Client: My target is an RNase H family protein from Solanum, possibly just one domain of it: MEVMKNFTESQDKRIGSSIEKMGDRDRSDVRGQVYSILESPVFELYTTEQRIKAAMILCKDDKKMELFLRMGEHDRQTMMWMAVHDKL

My starting binder is a nanobody, numbered sequentially rather than by an antibody scheme: QVQLQESGGGLVQAGGSLRLSCAASGIIVSGNVLAWYRQTPGKQRERIAIIIEEGMTLYVDSVKGRFTISRDDAKNTMYLQMNSLIPEDTAVYYCNLLSNRGGIDTYFWGRGTQVTVSS

Backbone model:
Amino acid sequence: MEVMKNFTESQDKRIGSSIEKMGDRDRSDVRGQVYSILESPVFELYTTEQRIKAAMILCKDDKKMELFLRMGEHDRQTMMWMAVHDKL
Amino acid sequence: QVQLQESGGGLVQAGGSLRLSCAASGIIVSGNVLAWYRQTPGKQRERIAIIIEEGMTLYVDSVKGRFTISRDDAKNTMYLQMNSLIPEDTAVYYCNLLSNRGGIDTYFWGRGTQVTVSS
């Protein structure tokens, strides 16, 4: 009982620490990746102001960032246009 | 077999207009991202207009206000209306379709149509 309880507590600490330690550096890296895509030739027809607007909208929501990073270009074209035009 | 076929190119005097068409077969354009590119000899192919969905369009600065991209999903066709043409618009124009089937992006290209604008 004591050994099993300590093991379980150790596992919970590791899992909890991993979740809680999705830290500022990892979020900064993810935001950097989003912005890098927005500055790529894929979106060269947008203005700098539009790319910045899209970056601010996408980067304030971790789920939107994750979706954008997992998308291919087809879906990113729609998501970018929606972000720029306040449809997200 | 997917095929994109451009038409409507040719020789036109500066200040004139042309309408390019891109008819698709083997794929439905609805739900897909469509674009026009152009290429002059010795230069990289340039995307000049994109239509993501009816009413969702973007243009390179050099053609804004002169060119209009549109789509007619019922006719399975995309268009480029080119007004106020200048010699710098001389190029081969390509239609492009970006599809997503089963999470896989695929690009399809037309064979191109020559547009020549004389001064």
């Amino acid at each position: 009982m004591e050994v099993m309880k300590n093991f379980t507590e150790s596992q919970d600490k590791r899992i909890g620490s991993s979740i809680e330690k999705m830290g500022d550096r990892d979020r900064s890296d993810v935001r950097g990746q989003v912005y890098s895509i927005l500055e790529s030739p894929v979106f060269e027809l947008y203005t700098t102001e539009q790319r910045i607007k899209a970056a601010m909208i996408l980067c304030k929501d971790d789920k939107k960032m994750e979706l954008f990073l997992r998308m291919g270009e087809h879906d990113r074209q729609t998501m970018m246009w929606m972000a720029v035009h306040d449809k997200l | 077999q997917v095929q994109l076929q451009e038409s409507g190119g040719g020789l036109v005097q500066a200040g004139g207009s042309l309408r390019l068409s891109c008819a698709a077969s083997g794929i439905i354009v609805s739900g897909n991202v469509l674009a026009w590119y152009r290429q002059t000899p010795g230069k990289q192919r340039e995307r000049i207009a994109i239509i993501i969905e009816e009413g969702m369009t973007l243009y390179v600065d050099s053609v804004k206000g002169r060119f209009t991209i549109s789509r007619d999903d019922a006719k399975n066709t995309m268009y480029l209306q080119m007004n106020s043409l200048i010699p710098e618009d001389t190029a081969v124009y390509y239609c492009n379709l970006l599809s997503n089937r089963g999470g896989i992006d695929t690009y399809f290209w037309g064979r191109g149509t020559q547009v020549t604008v004389s001064s």

Where does it sit?

Consultant: On a patch of helices and loops, including target Leu45, Tyr46, Glu73, His74, Gln77 and Trp81. Every structure here, and every rise, fall or tie in binding, is computed rather than measured.

Client: What is your verdict on the binder mutations Asn32Ala with Leu58Ser?

Consultant: Very unfavourable; predicted binding drops sharply, and no reliable pose emerges. Asn32 only grazes target His74, but Leu58 rests against target Leu45 and Tyr46. Serine may be too short to cover that hydrophobic patch.

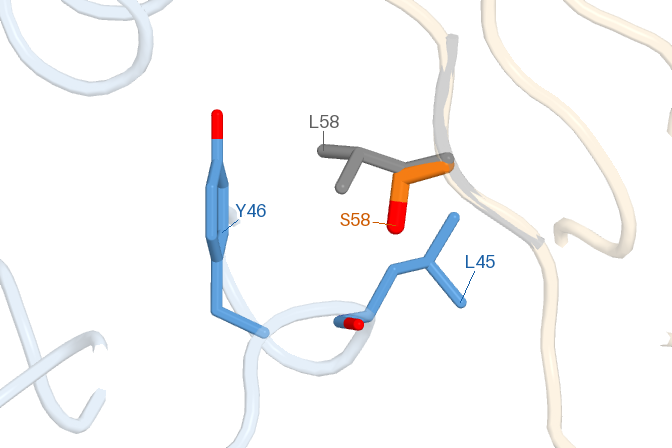
Leu58Ser overlaid on the earlier pose near target Leu45 and Tyr46, with the old side chain gray, the new orange and target residues blue. Only one of the repeated predictions is pictured each time, with dashes for its possible hydrogen bonds; the text goes by what most predictions agree on, which may be fewer bonds.

Client: Would a Ser99Asp, Tyr107Phe mutant lose grip?

Consultant: Yes, its predicted grip loosens greatly, leaving no trustworthy pose. In CDR3, phenylalanine lacks the hydroxyl with which Tyr107 can hydrogen-bond to target Glu73, while Ser99, which brushes target His74, turns acidic. Either could be responsible.

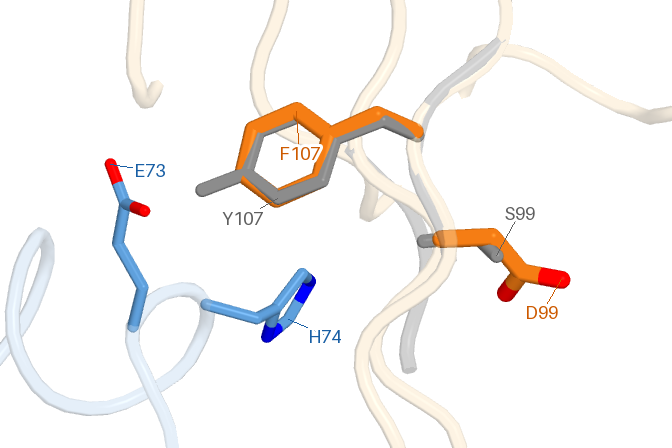
Tyr107Phe and Ser99Asp overlaid on the earlier pose, with target Glu73 and His74.

Client: Are Val33Ser and Leu58Gln tolerated without loss of affinity?

Consultant: Yes, predicted affinity even improves, making this the best design so far. In CDR1, Ser33 trades valine's packing on target His74 and Gln77 for a hydrogen bond to His74. In CDR2, Gln58 is long enough to keep touching target Leu45 and Tyr46, and hydrogen-bonds to target Gln50. The binder's Thr57 gains a backbone bond to target Trp81, though its Gly31 loses one to His74. Both mutations carry forward, with the credit shared.

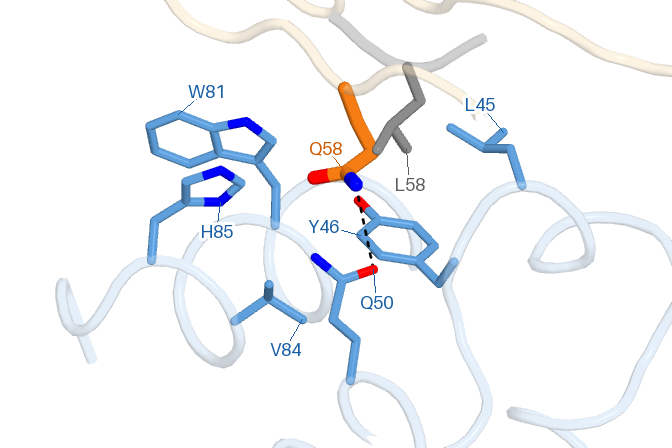
Leu58Gln among target Leu45, Tyr46, Gln50 and Trp81.

Client: Do Tyr59Phe and Leu98Ile leave binding better or worse than the best design so far?

Consultant: Worse, by prediction. Binder position 59 skims target Leu45 either way. Leu98 in CDR3 touches target Glu73 and His74, whereas isoleucine, branching nearer the backbone, reaches only Glu73. The bond from binder Gln58 to target Gln50 also goes.

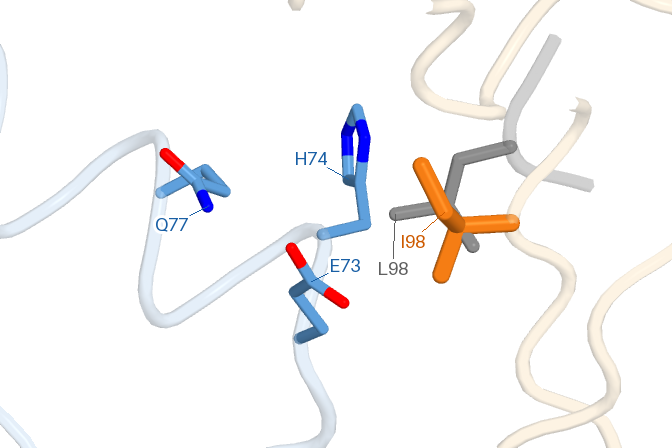
Leu98Ile beside target Glu73, His74 and Gln77.

Client: How do you judge Ser33Thr, Leu98Ile and Ile104Gly?

Consultant: Unfavourable; modelled binding goes down. Thr33 adds a backbone hydrogen bond to target His74, but Ile98 and binder Asn100 both lose touch with that histidine, and Gln58 again releases target Gln50. Binder position 104 makes no lasting contact either way.

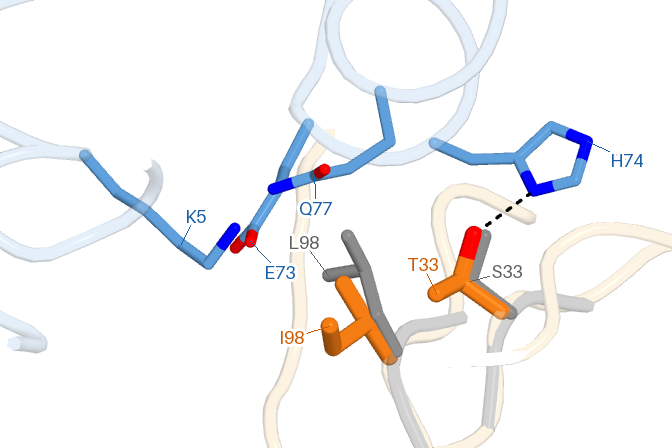
Leu98Ile and Ser33Thr near target Glu73, His74 and Gln77, with the old binder overlaid on the new pose.

Client: Would Asn32Tyr with Tyr107Asp loosen the hold?

Consultant: Yes, it is expected to loosen. Tyr32 grazes target His74 just as asparagine does. Asp107 gives up tyrosine's packing and hydrogen bond with target Glu73; a short acid is plausibly a poor partner for another acid.

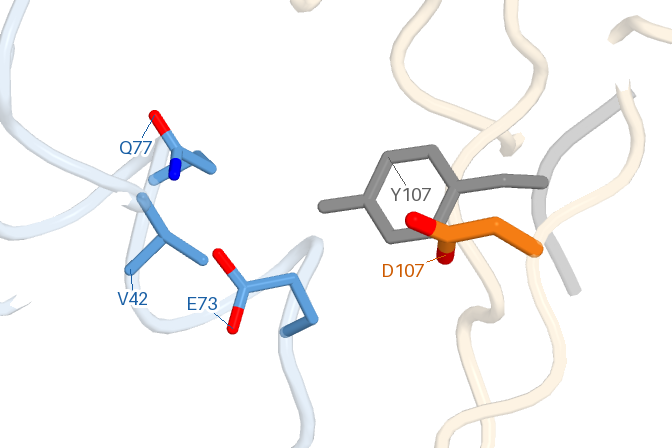
Tyr107Asp with target Val42, Glu73 and Gln77.

Client: Does affinity survive Ser33Ile, Glu53Pro and Gln58Leu?

Consultant: No, much of the predicted affinity is lost. Ile33 and Leu58 pack against the target but cannot make the side-chain hydrogen bonds to its His74 and Gln50. Proline may also reshape CDR2: position 53 has no steady contact, yet neighbouring Ile52 leaves target Gln77 and Thr78.

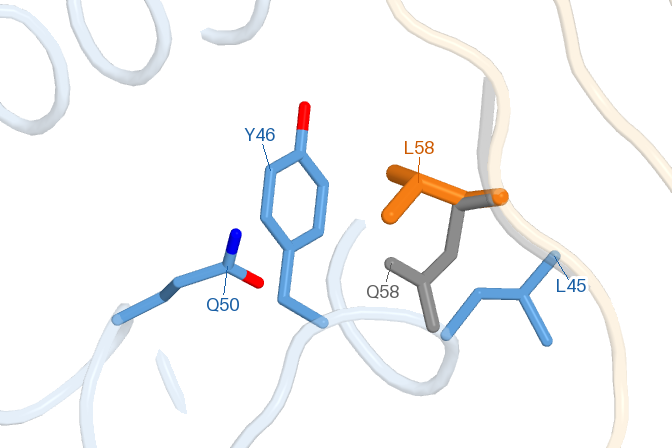
Gln58Leu near target Leu45, Tyr46 and Gln50, with the old binder overlaid on the new pose.

Client: Tell me whether Ser33Thr with Glu53Asn binds better or worse.

Consultant: Worse, in the model. Thr33 keeps the hydrogen bond to target His74, and Asn53, like glutamate, has no steady partner. Binder Tyr107 stops packing on target Glu73, but the contacts offer no clear explanation.

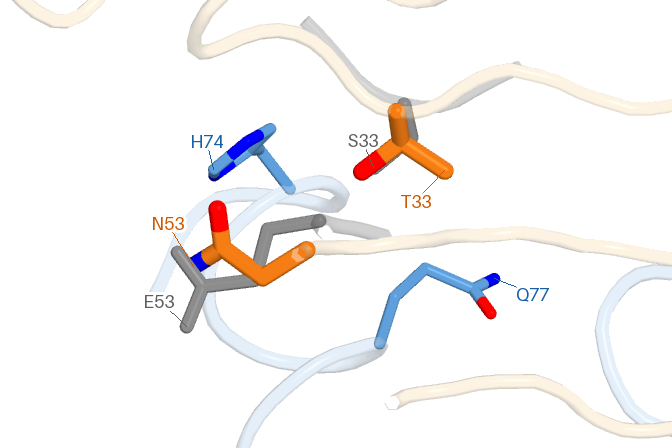
Ser33Thr and Glu53Asn with target His74 and Gln77.

Client: What is the verdict on Ser33Thr, Gly55Asp and Leu98Ile?

Consultant: Unfavourable; computed binding falls. Binder position 55 only brushes target Trp81, before and after. Thr33 gains its second bond to target His74, but Ile98 and binder Asn100 again lose that residue, suggesting that isoleucine fits this spot poorly.

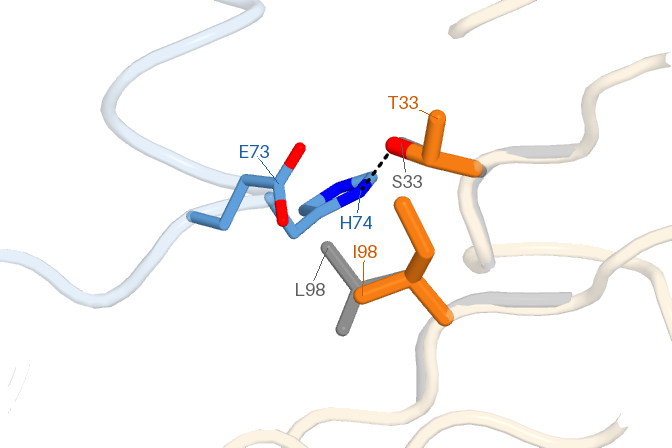
Leu98Ile and Ser33Thr near target Glu73 and His74, with the old binder overlaid on the new pose.

Client: Would an Ile50Thr, Met56Leu, Gln58Val mutant lose grip?

Consultant: Yes, severely, by prediction, and no dependable pose is found. All three alter CDR2 contacts: Ile50 with target Leu45, Met56 with target Trp81, and Gln58 with target Leu45, Tyr46 and Gln50. The shorter replacements may leave that surface poorly covered.

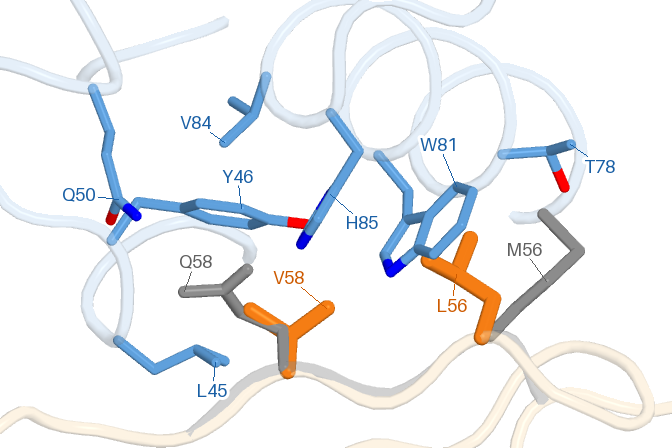
Gln58Val and Met56Leu overlaid on the earlier pose, near target Leu45, Tyr46, Gln50 and Trp81.

Client: Are Ile28Thr, Ser33Thr and Asn100Ser tolerated?

Consultant: Yes, and predicted affinity rises, so this becomes the best design so far. Thr33 bonds twice to target His74 and packs on target Gln77. Ser100 replaces asparagine's packing with a hydrogen bond to the His74 backbone, while Thr28, like isoleucine, makes no steady contact. Binder Tyr107 shifts from target Glu73 to Val42. Ser33Thr also appears in losing mutants, so the combination seems to matter.

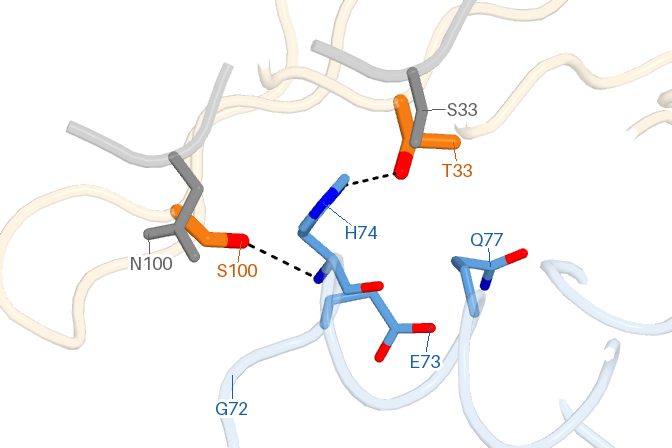
Ser33Thr and Asn100Ser with target Glu73, His74 and Gln77.

Client: Better or worse with Tyr59Phe and Tyr107Glu?

Consultant: Far worse, as modelled. Phe59 still skims target Leu45, but Glu107 loses tyrosine's contact with target Val42. A carboxylate probably suits neither that hydrophobic residue nor nearby target Glu73. Binder Thr33 and Arg47 also let go of target Gln77.

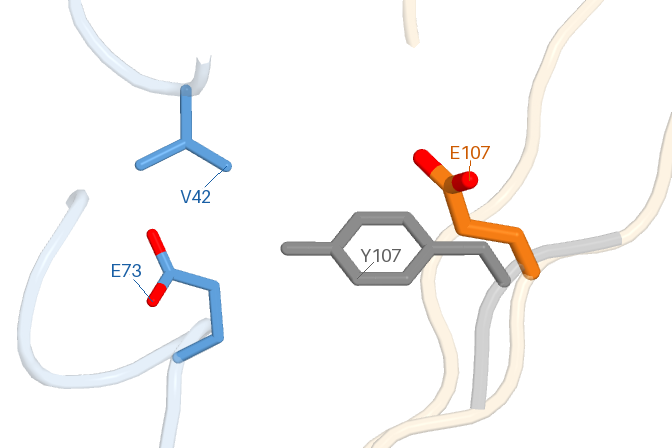
Tyr107Glu with target Val42 and Glu73.

Client: How would you rate Tyr59Phe with Asp105His?

Consultant: Strongly unfavourable; expected binding drops a long way. Phe59 changes little locally. In CDR3, His105 removes a like-charge pairing with target Glu73, but loses aspartate's hydrogen bond to that residue's backbone. Binder Thr33 and Ser100 lose their bonds to target His74 too, so the bulkier ring may disturb the whole cluster.

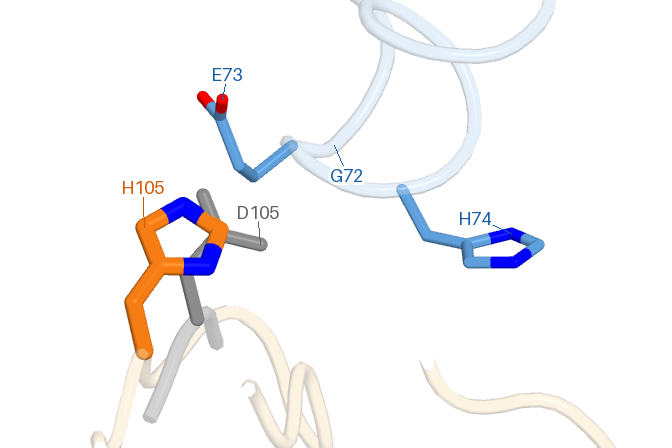
Asp105His beside target Gly72, Glu73 and His74.

Client: Would Gly55Asp with Tyr59Phe weaken the grip?

Consultant: No, the predicted grip tightens, giving a new best design so far. The two positions still only graze target Trp81 and Leu45, respectively. Elsewhere, binder Gly31 regains its backbone bond to target His74, and Ser100 adds a bond to the backbone of target Glu73. The effect seems indirect, and both mutations also occur in losing mutants.

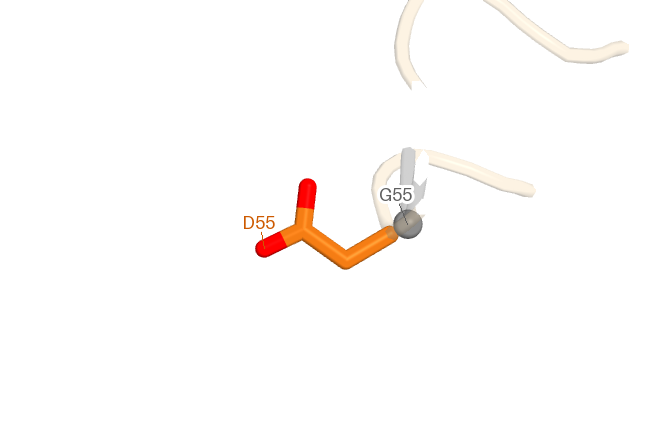
Gly55Asp, with no target residue close enough to be drawn.

Client: Can it take Leu98Ile, Asp105His and Tyr107Glu without losing affinity?

Consultant: No, predicted affinity collapses, with no credible pose. Three CDR3 contacts change at once: Leu98 on target Glu73 and His74, Asp105 on target Gly72 and Glu73, and Tyr107 on target Val42. The blame cannot be divided.

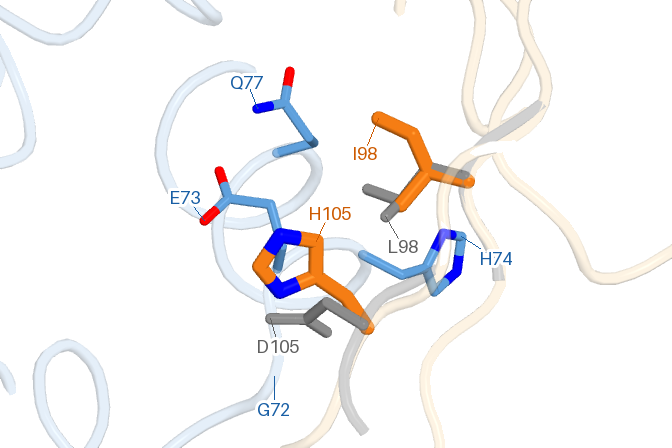
Asp105His and Leu98Ile overlaid on the earlier pose, near target Gly72, Glu73 and His74.

Client: Is binding better or worse with just Leu98Ile and Asp105His?

Consultant: Much worse, by prediction. Ile98 again misses target His74, and binder Gly31 loses its bond there. His105 keeps the hydrogen bond to the backbone of target Glu73 this time, so preserving that bond is not enough.

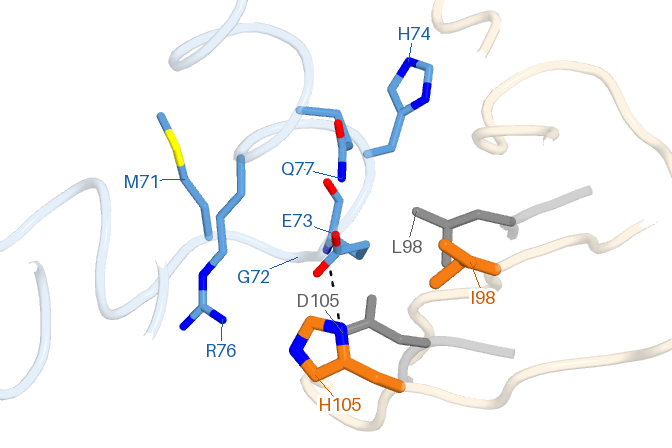
Asp105His and Leu98Ile with target Gly72, Glu73, His74 and Gln77.

Client: And your verdict on Gly31Gln, Gln58Ser and Ser100Ile?

Consultant: Very unfavourable; computed binding falls steeply, and the pose is uncertain. Ser58 is probably too short to replace glutamine's bonds to target Gln50 and His85. Ile100 has no hydroxyl for the backbone of target Glu73 and His74, and Gln31 adds bulk where glycine bonds to His74.

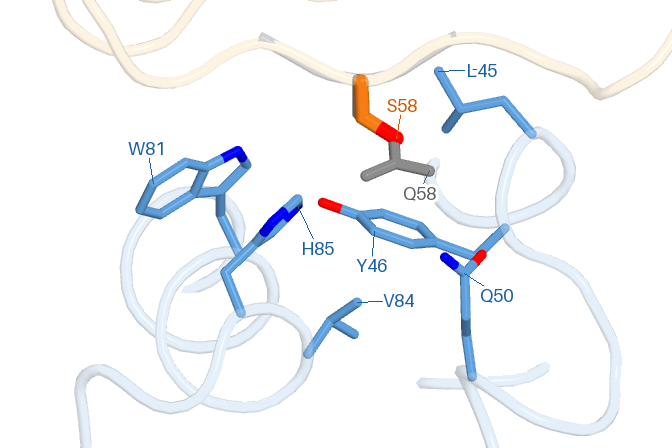
Gln58Ser overlaid on the earlier pose, near target Leu45, Tyr46, Gln50 and His85.

Client: Which design is best overall?

Consultant: The one carrying Ile28Thr, Val33Thr, Gly55Asp, Leu58Gln, Tyr59Phe and Asn100Ser relative to the start. It is predicted to bind far better, with a confidently modelled interface: QVQLQESGGGLVQAGGSLRLSCAASGITVSGNTLAWYRQTPGKQRERIAIIIEEDMTQFVDSVKGRFTISRDDAKNTMYLQMNSLIPEDTAVYYCNLLSSRGGIDTYFWGRGTQVTVSS

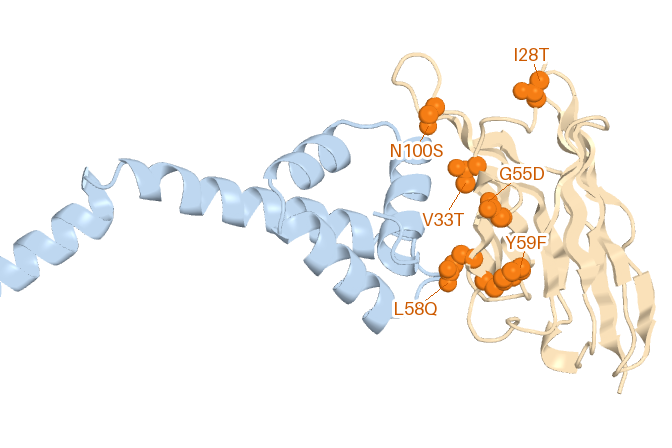
The final complex, with the target pale blue, the binder pale orange and side chains that differ from the start as orange spheres.

Client: So what does this target want from a binder?

Consultant: Around target Glu73 and His74, the predictions favour small hydrogen-bonding residues, namely binder Gly31, Thr33, Ser100 and Asp105, with Leu98 packing alongside. At target Leu45 and Tyr46, they favour a long, polar-tipped Gln58 that also reaches target Gln50 and His85, supported on Leu45 by hydrophobic binder Ile50 and Val60. Binder Ile52 covers target Gln77 and Thr78, Met56 and the Thr57 backbone hold target Trp81, and framework Arg47 and aromatic Tyr107 meet target Val42.

They disfavour short side chains at binder position 58, isoleucine at 98, histidine at 105 and acids at 107. Every mutant combines several mutations, so these preferences remain inferences.